# Antibody substitutions against CRISP-associated protein Cas1

Our target is CRISP-associated protein Cas1 from Betaproteobacteria, possibly a single domain of it: MYHILNTLYIMTPNAYAHLENNTLRVDVEREKRSQVPLHHLGAVVCFGNIMISPALMHRCADDGINFVLLDSNGRFKARLESAVSGNIFATSGAISKSSR

Our starting antibody Fv, numbered sequentially along each chain: VH: QVQLQQSDAELVKPGASVKISCKASGYTYTDFEIHWVKQKPEQGLEWIGYILLGSGSTKYNEKFKGKATLTADKSSSTAYMQLNSLTSEDSAVYFCKMESSYYWGQGTTLTVSS VL: DIVMTQSQKFMSTSLGNRVSVTCKASQNIGILLAWFQQKPGQSPKTLIYSAGTRYSGVPDRFTGSGSGTDFTLTINNVQSEDLAEYFCQQYYSVPLTFGGGTKLEIK

Every structure and every effect on binding here comes from computation rather than experiment.

## 1. L:T53H and L:L96M

We begin with L:T53H and L:L96M, and the mutant ranks far worse than the starting design. (H: and L: mark the antibody's heavy and light chains; unprefixed residues are the target's.) In the starting model, L:T53 in CDR-L2 hydrogen-bonds to N49, and L:L96 in CDR-L3 rests against P54. The mutant has no reliable pose, so we cannot see its contacts. Histidine may be too bulky beside N49, or flexible methionine may cradle the proline less well.

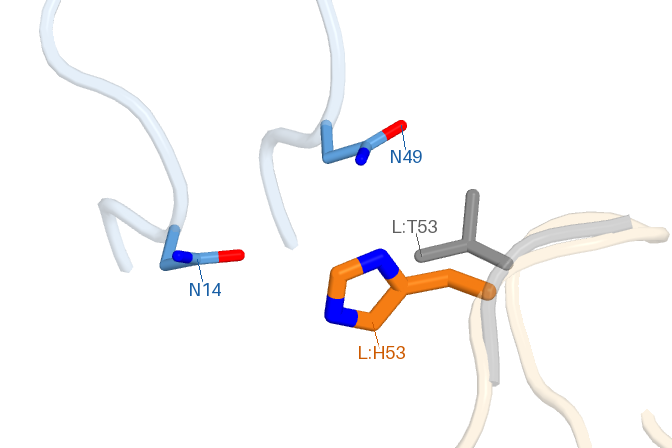
L:T53H near N14 and N49, overlaid on the earlier pose, with the old side chain gray, the new one orange and target residues blue. Dashes in these pictures mark polar contacts in a single prediction; the description keeps to bonds found in a majority of the models.

## 2. H:S55Q and L:S50R

H:S55Q with L:S50R is predicted to be severely damaging. The serines, in CDR-H2 and CDR-L2, only graze N21 and I50 respectively, yet with longer side chains the model cannot place the antibody with confidence. A faint contact need not mean spare room, and arginine would also bring a charge close to hydrophobic I50.

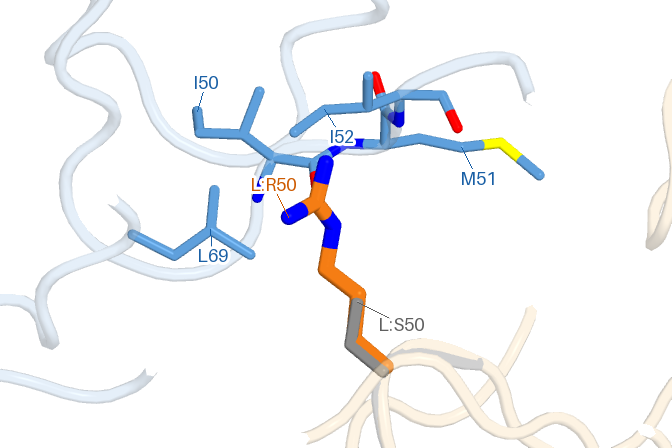
L:S50R overlaid on the earlier pose, with target residues I50, M51, I52 and L69.

## 3. H:S100P and L:Y55W

With H:S100P and L:Y55W, predicted binding is essentially unchanged. Proline in CDR-H3 keeps the serine's contact with Y16 and also reaches M51, while tryptophan in CDR-L2 lies against M51 as the tyrosine did. Elsewhere, H:Y29 meets R25 and H:Y103 hydrogen-bonds to R30, but the salt bridge from H:K59 to D62 disappears. The gains and the loss may cancel, and the starting design remains the current lead.

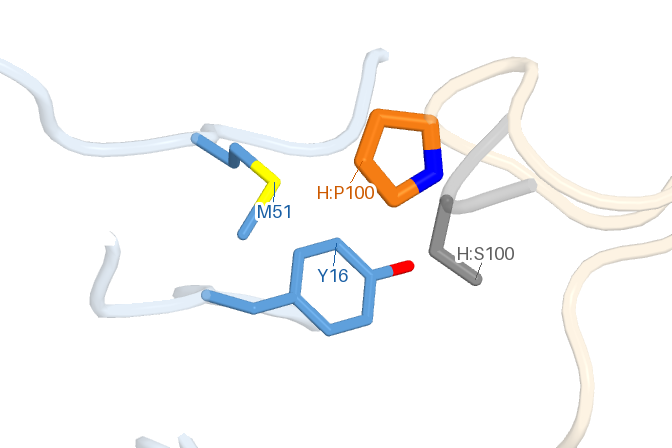
H:S100P beside target residues Y16 and M51.

## 4. H:L52F and L:Y49L

The mutant carrying H:L52F and L:Y49L comes out far behind in the prediction. H:L52 in CDR-H2 normally sits against L19, and the framework residue L:Y49 covers M51. Both replacements are hydrophobic, but no dependable pose emerges. Shape may be the issue: phenylalanine could crowd L19, and leucine lacks the flat ring that suits a methionine neighbour.

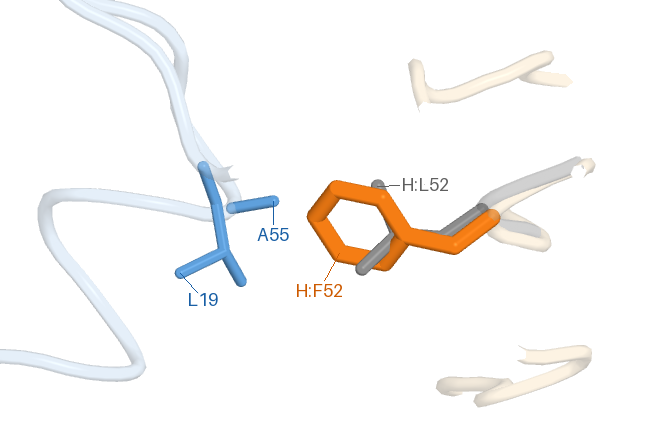
H:L52F overlaid on the earlier pose, near target residues L19 and A55.

## 5. L:T53N and L:V94Y

Next come L:T53N and L:V94Y, which sharply reduce predicted binding. They replace the threonine bonded to N49 and a compact CDR-L3 valine touching H58, and the pose becomes uncertain. Both mutants that alter L:T53 fare badly, suggesting that its short hydroxyl side chain matters. Each carries a second substitution, though, and here the large tyrosine could be responsible.

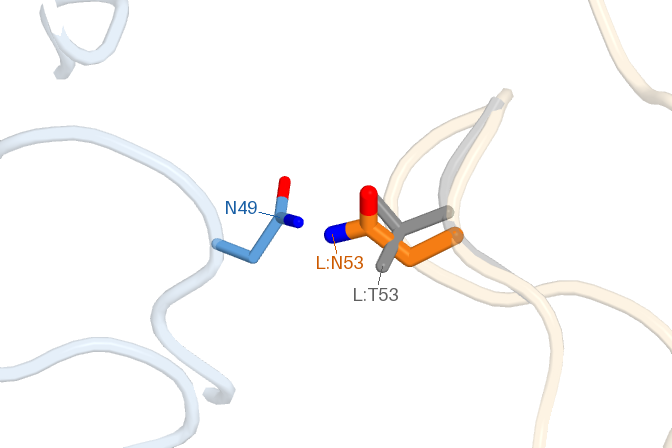
L:T53N overlaid on the earlier pose, next to target residue N49.

## 6. H:D31E and H:E99D

H:D31E with H:E99D comes out ahead in the prediction. In CDR-H1, position H:31 touches E20 with either acid. The visible change is in CDR-H3, where H:E99 lay against P54 and the shorter H:D99 instead hydrogen-bonds to Y16 and touches S53. A carboxylate plausibly suits those hydroxyl-bearing residues better than a proline ring, though the pairing prevents us from assigning credit. Both substitutions enter the current lead.

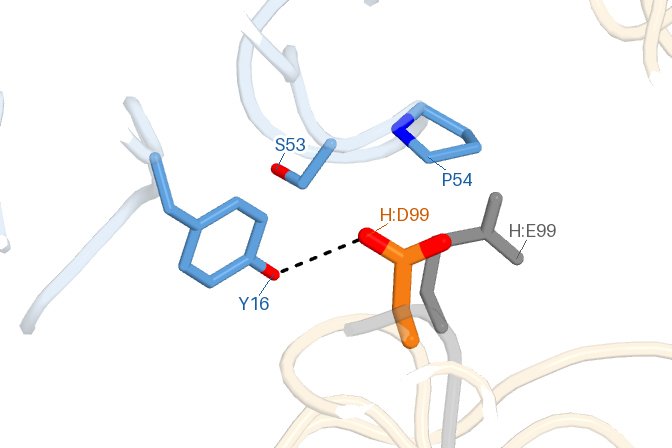
H:E99D among target residues Y16, S53 and P54.

## 7. H:D99E and H:Y102D

Combining H:D99E with H:Y102D ranks far worse than the current lead. We give up the aspartate that bonds to Y16 and put an acid at a CDR-H3 position with no consistent target contact. No trustworthy pose results. The longer glutamate may miss the hydrogen bond, or the extra charge may disturb the loop.

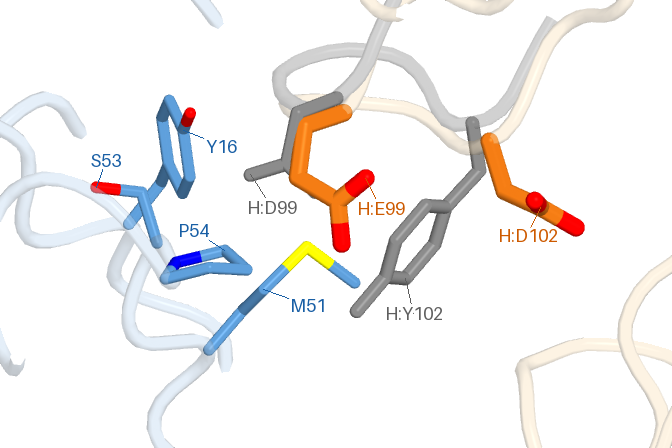
H:D99E and H:Y102D, shown with target residues Y16, M51, S53 and P54.

## 8. H:E31F and H:S100M

H:E31F and H:S100M together are expected to hurt a great deal. The residues they replace touch E20 and Y16 respectively, and the mutant cannot be placed reliably. Phenylalanine removes an acid from beside an acid, which sounds attractive, but it is bulky for this polar spot. Methionine, meanwhile, may be too long where compact serine and proline both fit.

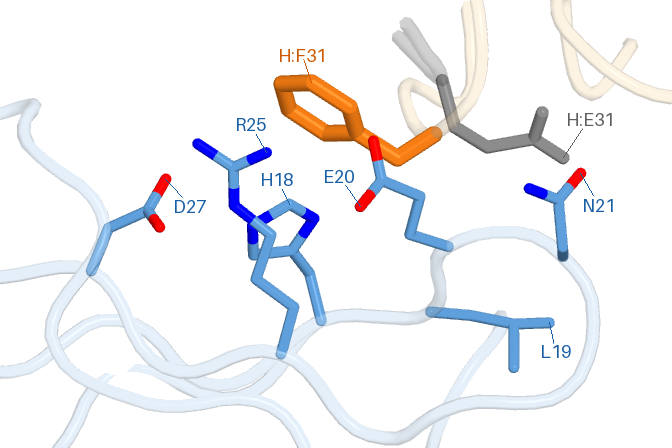
H:E31F overlaid on the earlier pose, with target residues H18, L19, E20, N21, R25 and D27.

## 9. H:H35F and L:Y91S

For H:H35F with L:Y91S, predicted binding is reduced. Phenylalanine in CDR-H1 retains the histidine's contact with P54. In CDR-L3, the tyrosine lay against M57, whereas serine touches P54 and hydrogen-bonds to H58 through its own backbone. That bond probably cannot repay the loss of a ring over methionine, although losing the polar groups of H:H35 may also contribute.

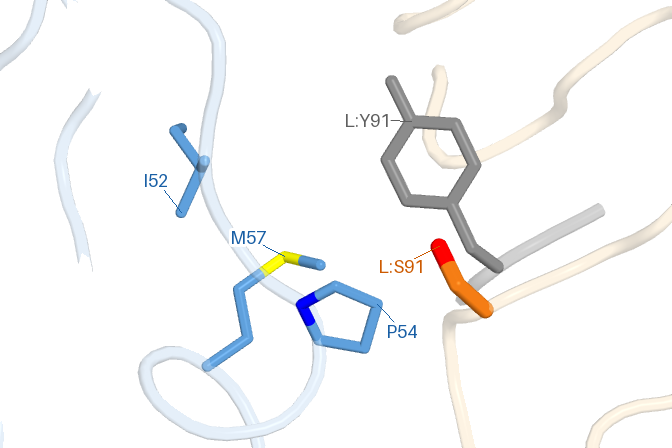
L:Y91S near target residues I52, P54 and M57.

## 10. H:D99E and L:Y55F

Pairing H:D99E with L:Y55F is predicted to be very damaging. L:Y55 has no persistent target contact in the current lead and loses only a hydroxyl, yet the pose is no longer reliable. Suspicion therefore falls on replacing H:D99, the partner of Y16 and S53.

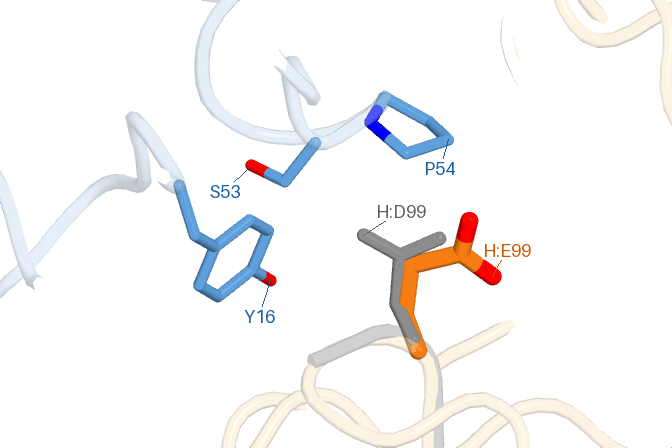
H:D99E with target residues Y16, S53 and P54.

## 11. H:D99E and H:Y102N

H:D99E, now with H:Y102N, falls far behind in the prediction. This time the noncontacting H:Y102 becomes a neutral residue, and still no convincing pose appears. The common thread with mutants 7 and 10 is glutamate at H:99. The starting design does hold a pose with that glutamate, so its cost may depend on context, including H:E31, which all these mutants carry.

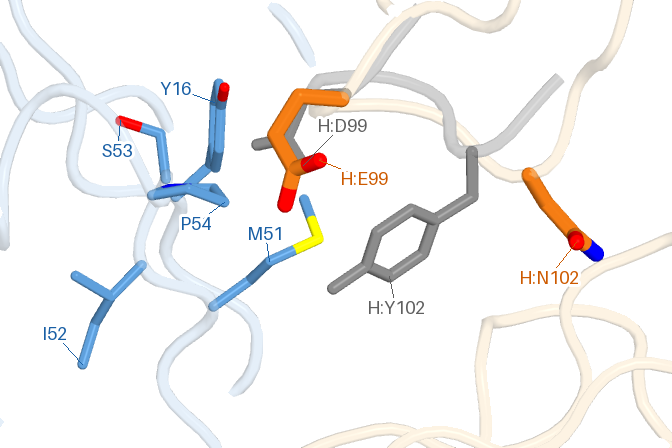
H:D99E and H:Y102N overlaid on the earlier pose, with target residues Y16, M51, I52, S53 and P54.

## 12. H:E31D and L:Y92L

With H:E31D and L:Y92L, predicted binding is improved. The restored H:D31 still touches E20 and now hydrogen-bonds to the backbone of N21. In CDR-L3, L:Y92 only brushed H58 and E81 in the current lead, while leucine settles against I88 and F89.

Around them, L:N28 and L:S93 gain hydrogen bonds to the backbones of A90 and I88 respectively, and H:Y50 adds packing against H58. A branched hydrophobic side chain seems well matched to this nonpolar strand and may draw the neighbouring loops in, although its effect is not isolated. This mutant becomes the current lead.

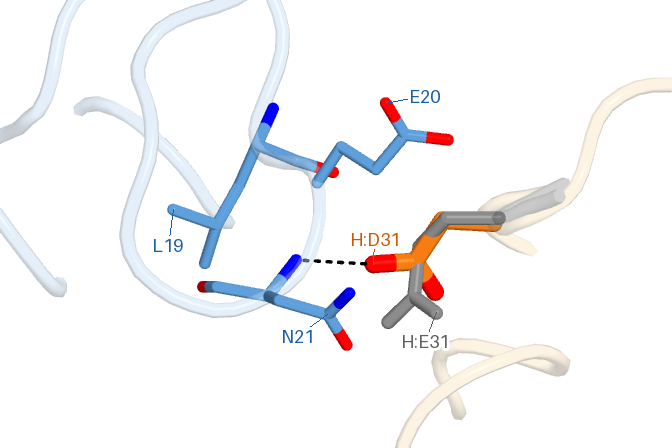
H:E31D beside target residues L19, E20 and N21.

## 13. H:D99T and L:L32S

H:D99T with L:L32S is predicted to be tolerated, ranking about level with the current lead. Threonine touches Y16 and S53 without the aspartate's hydrogen bond, so that bond appears dispensable and short length may matter more. In CDR-L1, serine scarcely reaches M57 and L80, which leucine covered.

L:L92 picks up L80 and H:K59 regains its salt bridge to D62, perhaps compensating, while L:N28 loses its bond to A90. Neither substitution is kept.

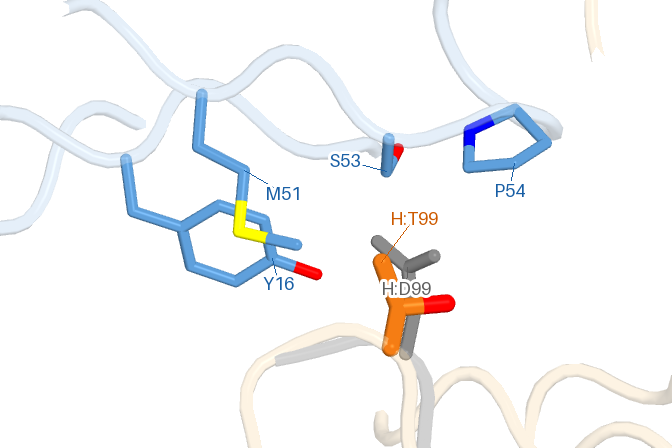
H:D99T among target residues Y16, M51, S53 and P54.

## 14. H:Y50I and L:L92N

The combination of H:Y50I and L:L92N ranks much worse. H:Y50 in CDR-H2 spans P54, A55 and H58 and hydrogen-bonds to that histidine, a job for which isoleucine has neither the reach nor the hydroxyl. Asparagine resembles leucine in size but would present a polar amide to I88 and F89. Either loss could explain why no firm pose is found.

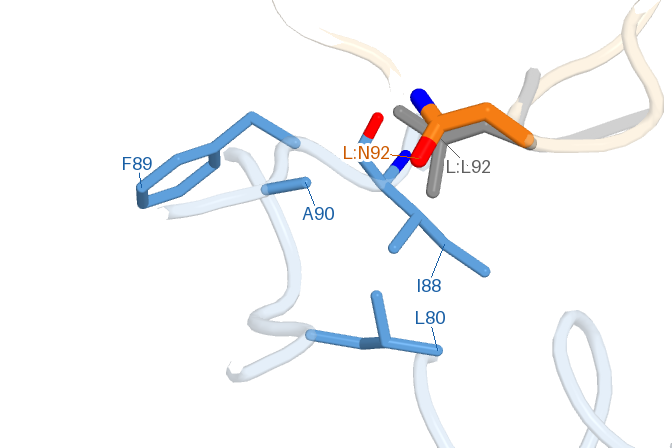
L:L92N overlaid on the earlier pose, with target residues L80, I88, F89 and A90.

## 15. H:Y102Q and L:I29Y

H:Y102Q with L:I29Y is predicted to be advantageous. Their own contacts do not explain why: H:102 has no lasting target contact before or after, and L:29 in CDR-L1 just skims A90 with either side chain.

What changes is L:L92, which extends its packing to M57, L80 and A90, while L:N28 loses its bond to A90 and L:L32 leaves L80. We may be seeing an indirect adjustment of the loops that seats the leucine more deeply. Both substitutions join the current lead.

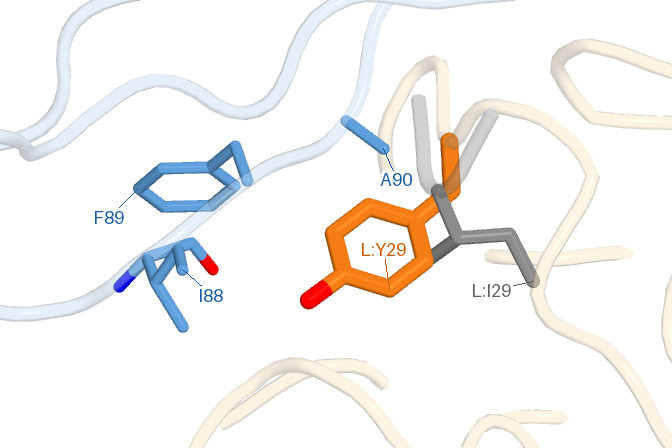
L:I29Y near target residues I88, F89 and A90.

## 16. H:L52R and L:V94L

Introducing H:L52R and L:V94L greatly reduces predicted binding and leaves the pose unresolved. H:L52 sits against L19 and A55, a nonpolar setting poorly suited to arginine. L:V94 touches H58 while its backbone hydrogen-bonds to N87, and even leucine might displace it. As in mutants 4 and 5, enlarging these residues accompanies a poor result, though never as a lone substitution.

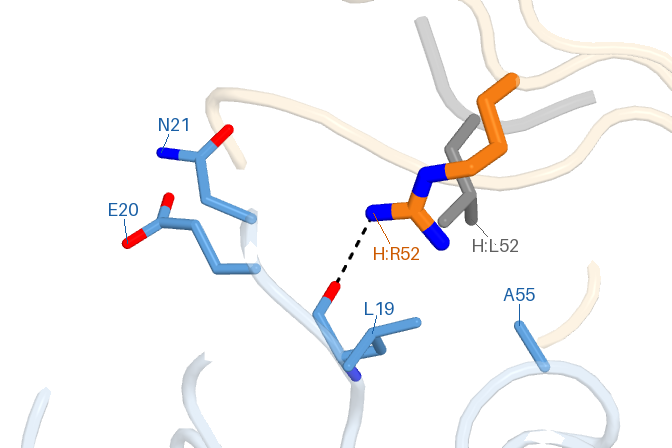
H:L52R with target residues L19, E20, N21 and A55.

## 17. L:G30H and L:Y49D

L:G30H plus L:Y49D is expected to hurt badly. L:G30 in CDR-L1 only just reaches A90, and a histidine could crowd that spot or strain the loop. Aspartate at L:49 replaces the ring over M51 with a charge. Without a credible pose we cannot separate these explanations, and the current lead stands.

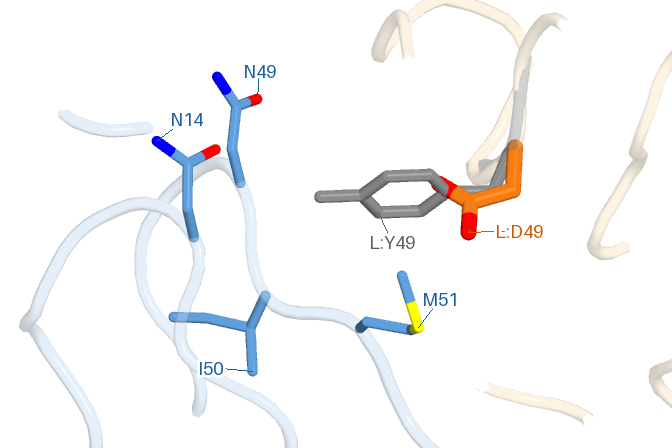
L:Y49D overlaid on the earlier pose, with target residues N14, N49, I50 and M51.

## The resulting design

Mutant 15 is the best overall. It ranks far better than the start and has a confidently predicted interface, carrying H:E99D, H:Y102Q, L:I29Y and L:Y92L, with H:31 back at aspartate.

Its sequence is: VH: QVQLQQSDAELVKPGASVKISCKASGYTYTDFEIHWVKQKPEQGLEWIGYILLGSGSTKYNEKFKGKATLTADKSSSTAYMQLNSLTSEDSAVYFCKMDSSQYWGQGTTLTVSS VL: DIVMTQSQKFMSTSLGNRVSVTCKASQNYGILLAWFQQKPGQSPKTLIYSAGTRYSGVPDRFTGSGSGTDFTLTINNVQSEDLAEYFCQQYLSVPLTFGGGTKLEIK

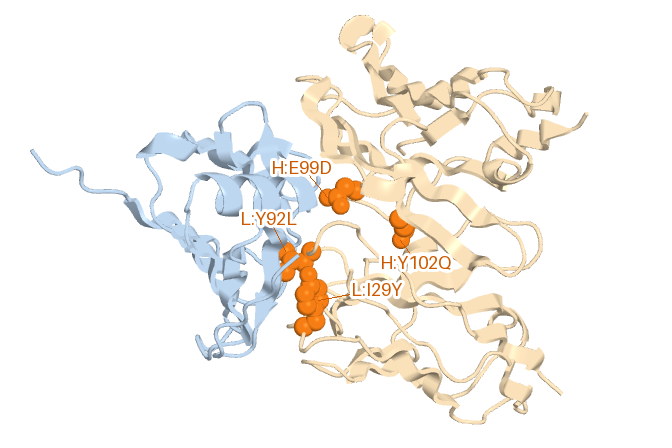
The whole final complex, with the target pale blue, the antibody pale orange and side chains that differ from the start as orange spheres.

## What this target wants from a binder

Every mutant carries a pair of substitutions, so preferences at single positions remain inferences.

Around the target helix bearing P54, A55, M57 and H58, the predictions favor close-fitting rings and compact hydrophobic side chains: H:Y50, H:H35, L:Y91, L:V94 and L:L96, with H:L52 reaching across to L19. They also favor leucine at L:92, nestled among M57, L80, I88, F89 and A90, and an aromatic residue at L:49 over M51.

At the polar sites, they favor short side chains: aspartate, or possibly threonine, at H:99 beside Y16 and S53, a compact residue at H:100, and threonine at L:53 for N49. H:E33 bonds to S53 and the backbone of A55 in both the starting and final models, but is untested. H:D31 stays despite lying near the like-charged E20.

The predictions argue against glutamate at H:99, charged or polar replacements at H:52, L:49 and L:92, and added bulk at H:52 and L:94. Treat positions with little target contact carefully too, since changes there accompany both a predicted gain and some of the steepest predicted losses.